# Nanobody mutations at a helical face of a DUF86 protein

The binder, a nanobody, covers a mostly helical surface of a bacterial DUF86 domain-containing protein, where acidic and polar side chains lie among hydrophobic ones. All structures and outcomes here are computed, and no affinity has been measured.

Target sequence: MSENRLPDYLDHIQQAATDVRSFVEGMAKDDFLADKRTQQAVIMSLIVIGEAATKVMDGYVEFTQAHADVPWRSMRNMRNRMAHGYFDINLDVVWETVQEWLPALLQQLPAVRQDADDEDRNDNCERGISDDC

Starting nanobody: QVQLVESGGGLVQPGGSLRLSCVASGFTVSLYFMNWFRQAPGKEREFVAGVLSGGRTTYYADSVKGRFTVSRDDAKNTVYLQMNSLKPEDTGVYYCKRLDPDRQKSLWGQGTQVTVSS

This is the structural model for those sequences.
Amino acid sequence: MSENRLPDYLDHIQQAATDVRSFVEGMAKDDFLADKRTQQAVIMSLIVIGEAATKVMDGYVEFTQAHADVPWRSMRNMRNRMAHGYFDINLDVVWETVQEWLPALLQQLPAVRQDADDEDRNDNCERGISDDC
Amino acid sequence: QVQLVESGGGLVQPGGSLRLSCVASGFTVSLYFMNWFRQAPGKEREFVAGVLSGGRTTYYADSVKGRFTVSRDDAKNTVYLQMNSLKPEDTGVYYCKRLDPDRQKSLWGQGTQVTVSS
């Protein structure tokens, strides 16, 4: 019986986005631009977000189509640019992503996560695994 | 070729309302994270509100939650900011912004002035 990994990947995205907000808590932009340790922690977490999004896009195409308002492609592209061009990363755009984009993504994810749970329950019903139908 | 043009600003009394428009040319707004920012005289631009690609998820600065609503009209390729219960501290130039999804740069509009005073 194959294991559904969709909830795990969504949880990884949510946790990494939450971590980034914690890392920059209380910082002004100039503080972030001067703090290489925080920059690296943020960038690694954004790579984690993009990697998890890539796994969802590769393995759960119908789910990504049903949730087209989630920026799957942007997350994957973000990971690709950071992993392949780390020393050329535009830190102003990283800061903008953290301040503007991540909070909106975090607001969206609980409903998307709940839909993944509903999909898993429906799949189990079709296979006769659960009587909770 | 790509540009954002804001409109709808003006002078309004406290407690009043305004609706700002941001018309996009050269790209489709529904494919991008579209934001509103504002800048008071002598201050830095600050985030106001945003709408994610697809148009269903919105995010607001704490100072405007419950008073402002961001929305998008795909047929008109336009992003709106409905501002209700306006306060003097809402005074400033309001800018529309597209966050660049490939992280090279963001696209800004030219801004529209909002003045809230008696």
């Amino acid at each position: 019986m194959s294991e559904n990994r969709l909830p795990d990947y969504l949880d990884h995205i949510q946790q990494a986005a939450t971590d980034v907000r914690s890392f920059v808590e209380g910082m002004a932009k100039d503080d972030f631009l001067a703090d290489k340790r925080t920059q690296q922690a943020v960038i690694m977490s954004l790579i984690v977000i993009g990697e998890a999004a890539t796994k969802v896009m590769d393995g759960y195409v119908e789910f990504t189509q049903a949730h087209a308002d989630v920026p799957w492609r942007s997350m994957r592209n973000m990971r690709n640019r950071m992993a392949h061009g780390y020393f050329d990363i535009n830190l102003d755009v990283v800061w903008e992503t953290v301040q503007e984009w991540l909070p909106a993504l975090l607001q969206q994810l609980p409903a998307v996560r709940q839909d993944a749970d509903d999909e898993d329950r429906n799949d189990n019903c079709e296979r006769g695994i659960s009587d909770d139908c | 070729q790509v540009q954002l043009v804001e409109s709808g600003g003006g002078l309004v009394q406290p407690g009043g309302s305004l609706r700002l428009s941001c018309v996009a040319s050269g790209f489709t707004v529904s494919l991008y994270f579209m934001n509103w920012f504002r800048q008071a005289p002598g201050k830095e631009r600050e985030f106001v509100a945003g709408v994610l690609s697809g148009g269903r998820t919105t995010y607001y600065a704490d100072s405007v939650k419950g008073r402002f609503t961001v929305s998008r009209d795909d047929a008109k390729n336009t992003v709106y900011l409905q501002m209700n219960s306006l306060k003097p501290e809402d005074t400033g130039v309001y800018y529309c912004k597209r966050l660049d999804p490939d992280r090279q740069k963001s696209l800004w509009g030219q801004g529209t002035q909002v003045t809230v005073s008696s």

Numbering is sequential along each chain. Mutations are always in the nanobody, and each variant is compared with the working design, the best so far.

## The target's Glu96 to Gln108 helix

The first variant combines Thr58 to Ala with Tyr59 to Phe in CDR2, and predicted binding is weaker. Originally, position 58 has a backbone hydrogen bond with target Gln107, and Tyr59 rests against target Pro103 and Ala104. Both mutations remove a hydroxyl, but the variant has no reliable pose to show which matters.

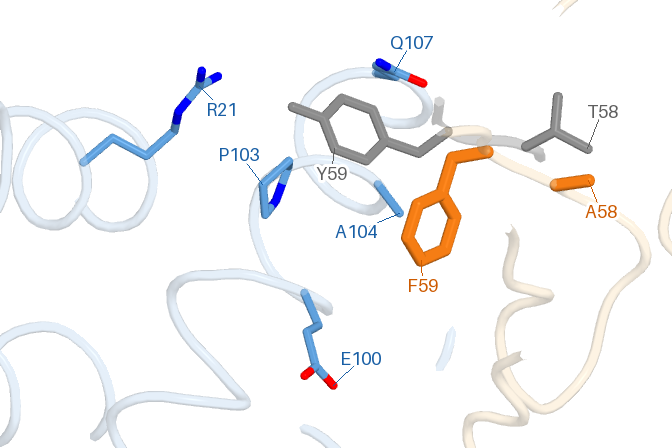
Thr58 to Ala and Tyr59 to Phe near Pro103, Ala104 and Gln107, with old side chains gray, new ones orange and target residues blue. Throughout, dashed lines are the polar contacts of just the one model drawn; some don't hold up in repeat predictions, and the text doesn't count them.

Val29 to Ile in CDR1, with Gly54 to Ser in CDR2, is predicted to bind more weakly. Val29 has no consistent target contact, and Gly54 only grazes target Asp69. The variant's placement is uncertain, and these sparse contacts do not explain the loss.

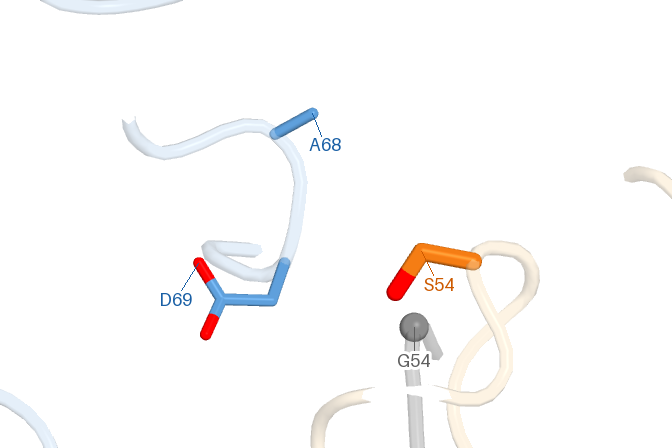
Gly54 to Ser beside target Ala68 and Asp69.

With Phe33 to Leu in CDR1 and Ser106 to Pro in CDR3, predicted binding is reduced. The mutations remove an aromatic ring lying against target Glu100, Trp101 and Ala104, and a hydroxyl bonded to target Glu96. Either loss could matter, but no dependable pose emerges.

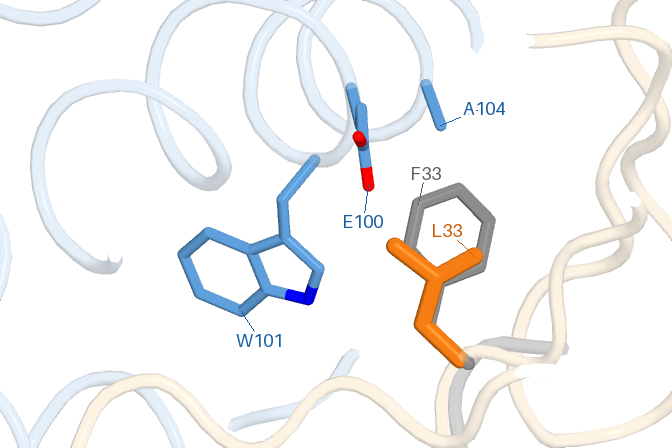
Phe33 to Leu near target Glu100, Trp101 and Ala104.

Pairing Arg56 to Lys in CDR2 with Leu99 to Asn in CDR3 gives weaker predicted binding. Arg56 merely brushes target Asp69, whereas Leu99 lies against target Glu96 and Trp101. Polar asparagine may suit that site less well, although the variant's pose is unresolved. The starting nanobody remains the working design.

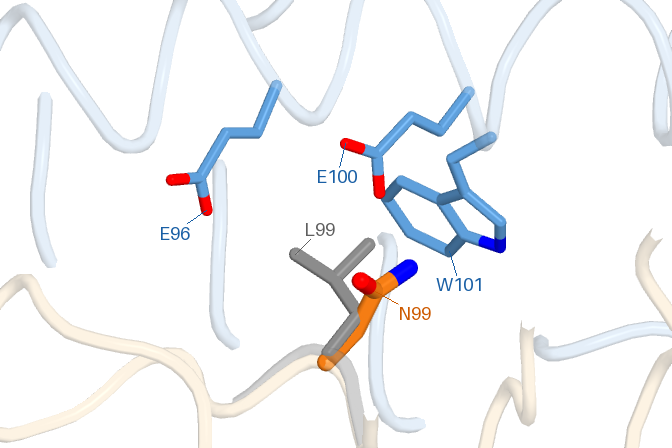
Leu99 to Asn, overlaid on the working design's pose, near target Glu96, Glu100 and Trp101.

## The target's Pro71 to Arg81 stretch

When CDR3 takes Asp102 to Glu and Arg103 to Asn, predicted binding is improved. The longer Glu102 keeps the backbone hydrogen bond to target Arg81 and also reaches Asn77, touching and hydrogen bonding to it. Asn103 bonds to Arg81, which the like-charged Arg103 only skimmed. These gains plausibly outweigh Leu99's lost contact with target Trp101, and both mutations are kept.

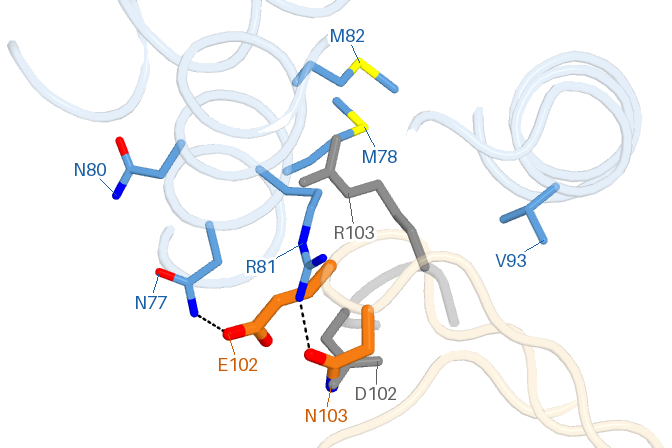
Asp102 to Glu and Arg103 to Asn near target Asn77 and Arg81.

The variant with Leu52 to Met in CDR2 and Lys105 to Glu in CDR3 is predicted to bind more tightly. Flexible methionine retains leucine's contact with target Ala104 and extends to Pro71. Position 105 stays at the fringe of target Val93. Added hydrophobic contact is a reasonable explanation, though the charge reversal may contribute. Both join the working design.

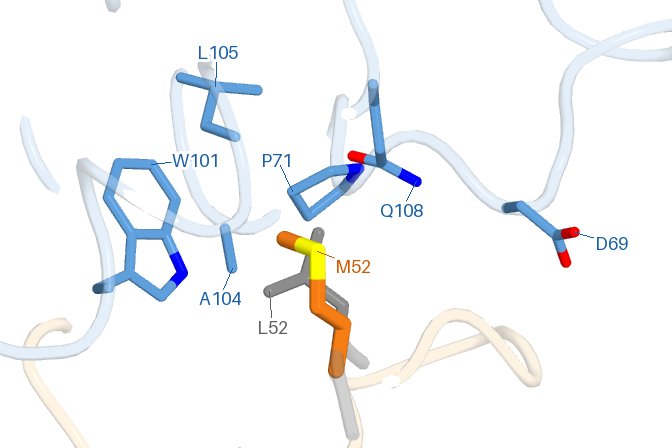
Leu52 to Met near target Pro71, Trp101 and Ala104.

Pro101 to Val in CDR3 makes predicted binding much stronger. Proline contacts target Met78 and Thr97, while valine sits against Met78 and Trp101. Nearby, Glu102 settles against target Ser74, and Gln104 trades a hydrogen bond to the backbone of target Asn90 for one to Thr97. Valine probably suits this hydrophobic patch, and removing proline's ring may let the loop adjust. The mutation is carried forward.

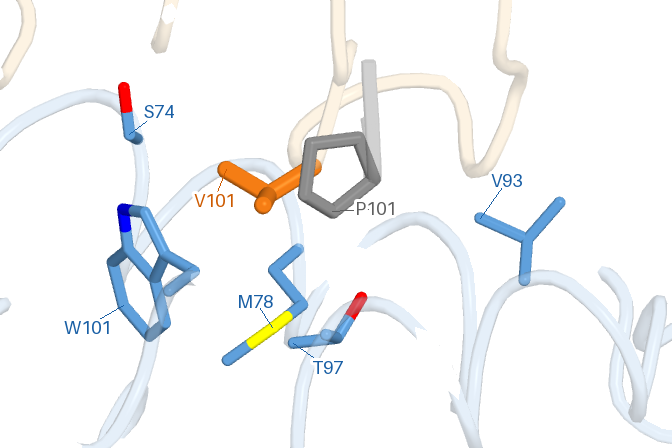
Pro101 to Val among target Met78, Thr97 and Trp101.

## CDR3 and the target surface beneath it

For Leu99 to Arg with Ser106 to Arg, predicted binding is sharply reduced. Both original residues contact target Glu96, leucine by packing and serine by a hydrogen bond. Arginine might seem a natural partner for glutamate, but these long side chains may crowd the site and repel the binder's Lys97. No reliable pose is available to confirm this.

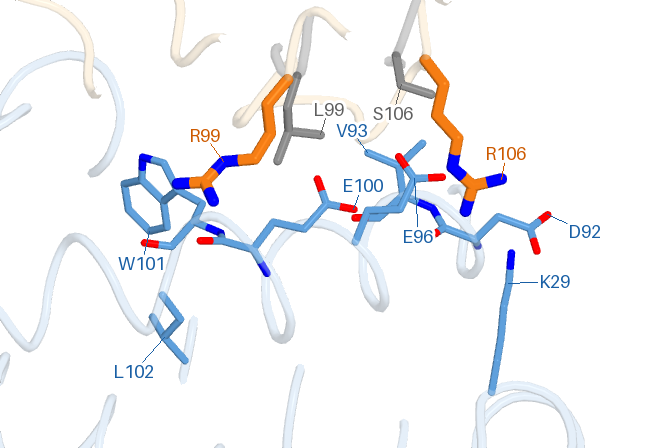
Leu99 to Arg and Ser106 to Arg, overlaid on the working design's pose, around target Glu96.

Lys97 to Tyr together with Leu99 to His is predicted to bind more weakly. His99 touches target Val93, Glu96, Thr97 and Trp101 and hydrogen bonds to Thr97, while Glu102 gains a salt bridge to target Arg73. However, Tyr97 simply leans on Glu96, forfeiting lysine's salt bridges to target Glu96 and Glu100. The binder's Asn35 and Phe37 lose Glu100, and Gln104 loses its Thr97 bond. The new contacts apparently cannot replace this network.

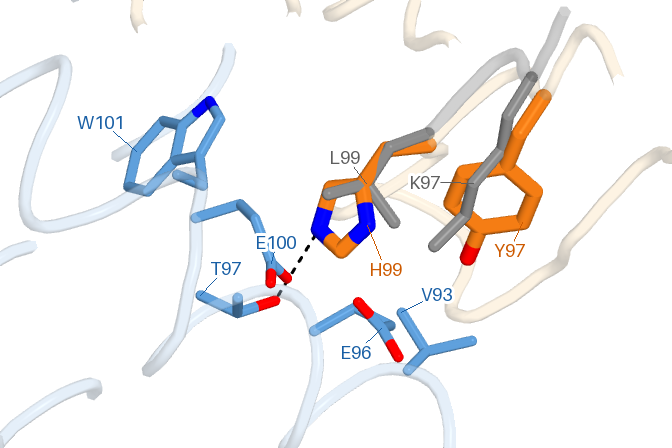
Lys97 to Tyr and Leu99 to His near target Glu96, Thr97 and Glu100.

With Asn103 to Tyr, predicted binding is weaker. In the current working design Asn103 has only marginal contact with target Arg81, and tyrosine adds nothing there. Glu102 loses a hydrogen bond it now makes to target Ser74, suggesting that the bulky ring disturbs the loop.

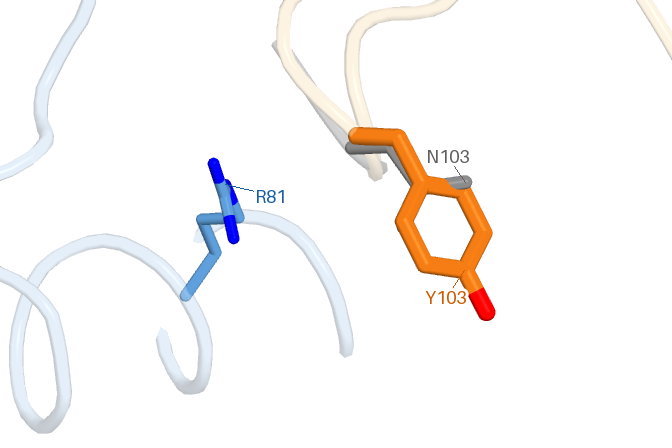
Asn103 to Tyr beside target Arg81.

Lys97 to Arg reduces predicted binding. The salt bridges to target Glu96 and Glu100 survive, but hydrogen bonds from Asn35 to Glu100 and from Gln104 to target Thr97 disappear. Charge alone seems insufficient, perhaps because the broader guanidinium group displaces its neighbors.

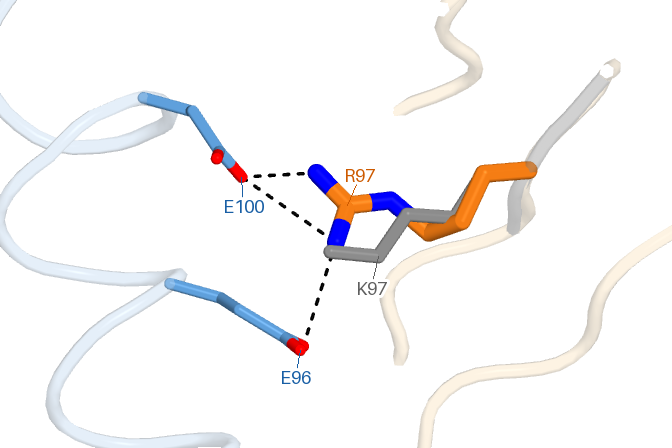
Lys97 to Arg facing target Glu96 and Glu100.

The combination of Leu99 to Asp and Val101 to Phe is predicted to bind far more weakly. Aspartate puts negative charge where leucine meets target Glu96, and phenylalanine may overfill valine's space by target Met78 and Trp101. Without a trustworthy pose, repulsion and crowding both remain conjectures.

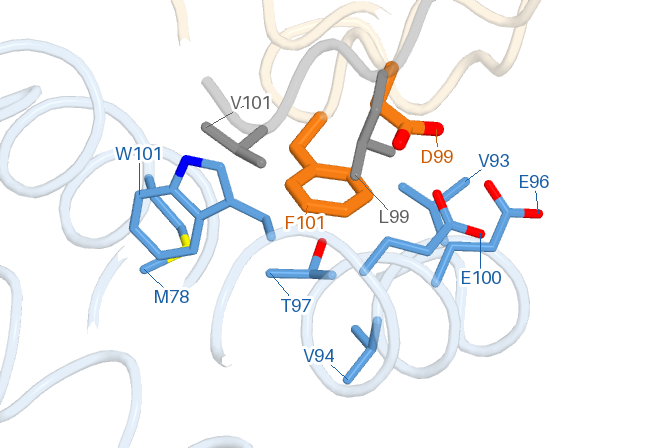
Leu99 to Asp and Val101 to Phe, overlaid on the working design's pose, near target Met78, Glu96 and Trp101.

## The edges of the interface

Under Met52 to Leu and Gly54 to Ser, predicted binding is weaker. Met52 by now touches target Pro71, Trp101, Ala104 and Leu105, of which leucine retains only Ala104. Unlike glycine, Ser54 engages target Asp69 and hydrogen bonds to its backbone, but this seemingly fails to offset the lost hydrophobic packing.

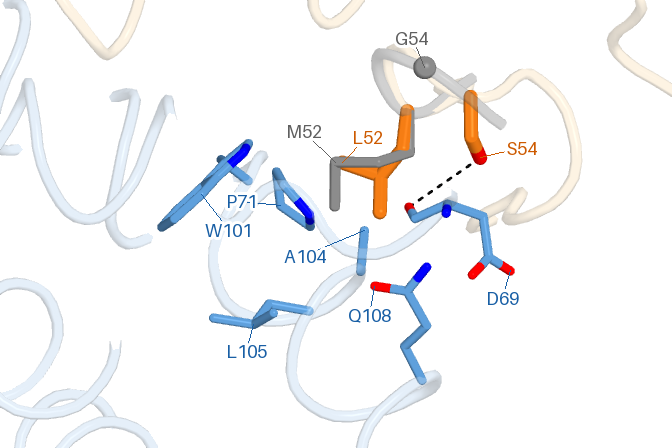
Met52 to Leu and Gly54 to Ser near target Asp69, Pro71, Trp101 and Leu105.

The Gly55 to Gln variant in CDR2 is predicted to bind more weakly. Glutamine lies against target Asp69, which glycine scarcely reaches, yet Glu102 loses its packing and hydrogen bond with target Ser74. The added side chain may shift the binder's seating.

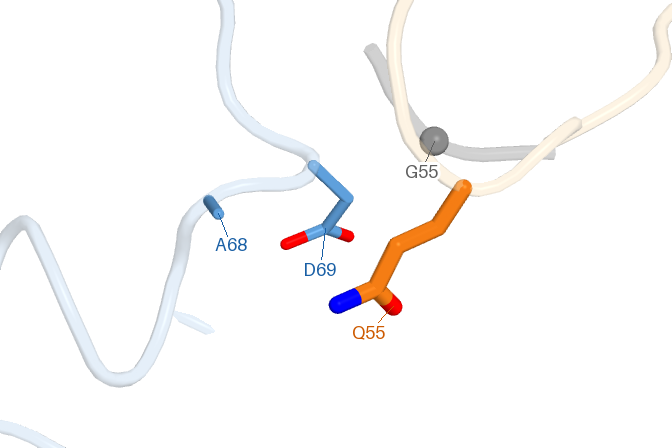
Gly55 to Gln beside target Ala68 and Asp69.

With Tyr59 to Asn and Gln104 to Arg, predicted binding is reduced. The smaller Asn59 only skims target Pro103 and Ala104, which tyrosine covers. Arg104 gives up glutamine's packing with target Met82 and Val93 and its bond to Thr97, and hovers near the like-charged Arg81. Glu102 also loses target Ser74. Either mutation could be responsible.

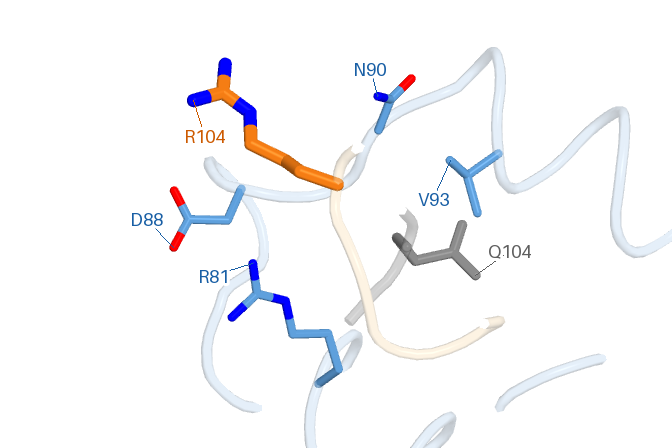
Gln104 to Arg near target Arg81, Asn90 and Val93, with the earlier binder overlaid on the variant's pose.

## The interface as a whole

The best design carries Leu52 to Met, Pro101 to Val, Asp102 to Glu, Arg103 to Asn and Lys105 to Glu. It has a confidently modelled interface and is predicted to bind much more tightly than the starting nanobody.

Final sequence: QVQLVESGGGLVQPGGSLRLSCVASGFTVSLYFMNWFRQAPGKEREFVAGVMSGGRTTYYADSVKGRFTVSRDDAKNTVYLQMNSLKPEDTGVYYCKRLDVENQESLWGQGTQVTVSS

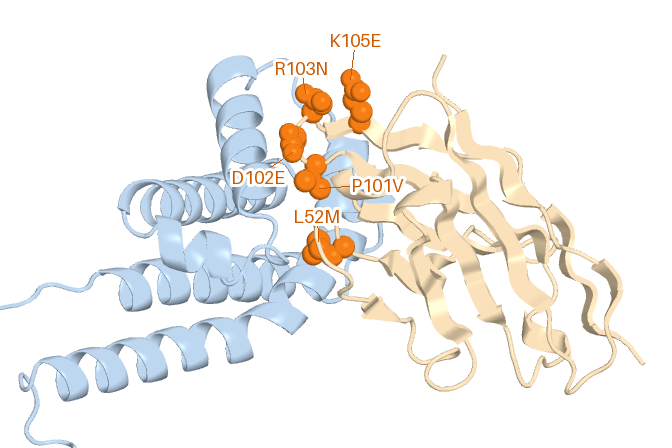
The final complex, with the target pale blue, the binder pale orange and mutated side chains as orange spheres.

The predictions favor lysine at binder position 97, bridging target Glu96 and Glu100, with Asn35 and Ser106 supplying hydrogen bonds and Leu99, Phe37 and Phe47 packing alongside. Around target Trp101 they favor hydrophobic side chains: compact valine at 101, the best-supported gain, flexible methionine at 52 and aromatic Phe33. Further along, Tyr59 covers target Pro103 and Ala104, while Thr57 and the Thr58 backbone bond to target Gln108 and Gln107. In CDR3, Glu102 reaches target Ser74 and Asn77, and neutral Gln104 bonds to Thr97.

The predictions disfavor arginine at 97, tyrosine at 103 and glutamine at 55. Polar or charged residues at 99 also fare poorly, though they are tested only alongside other mutations. Extra contact with target Asp69 brings no predicted benefit when established contacts are lost.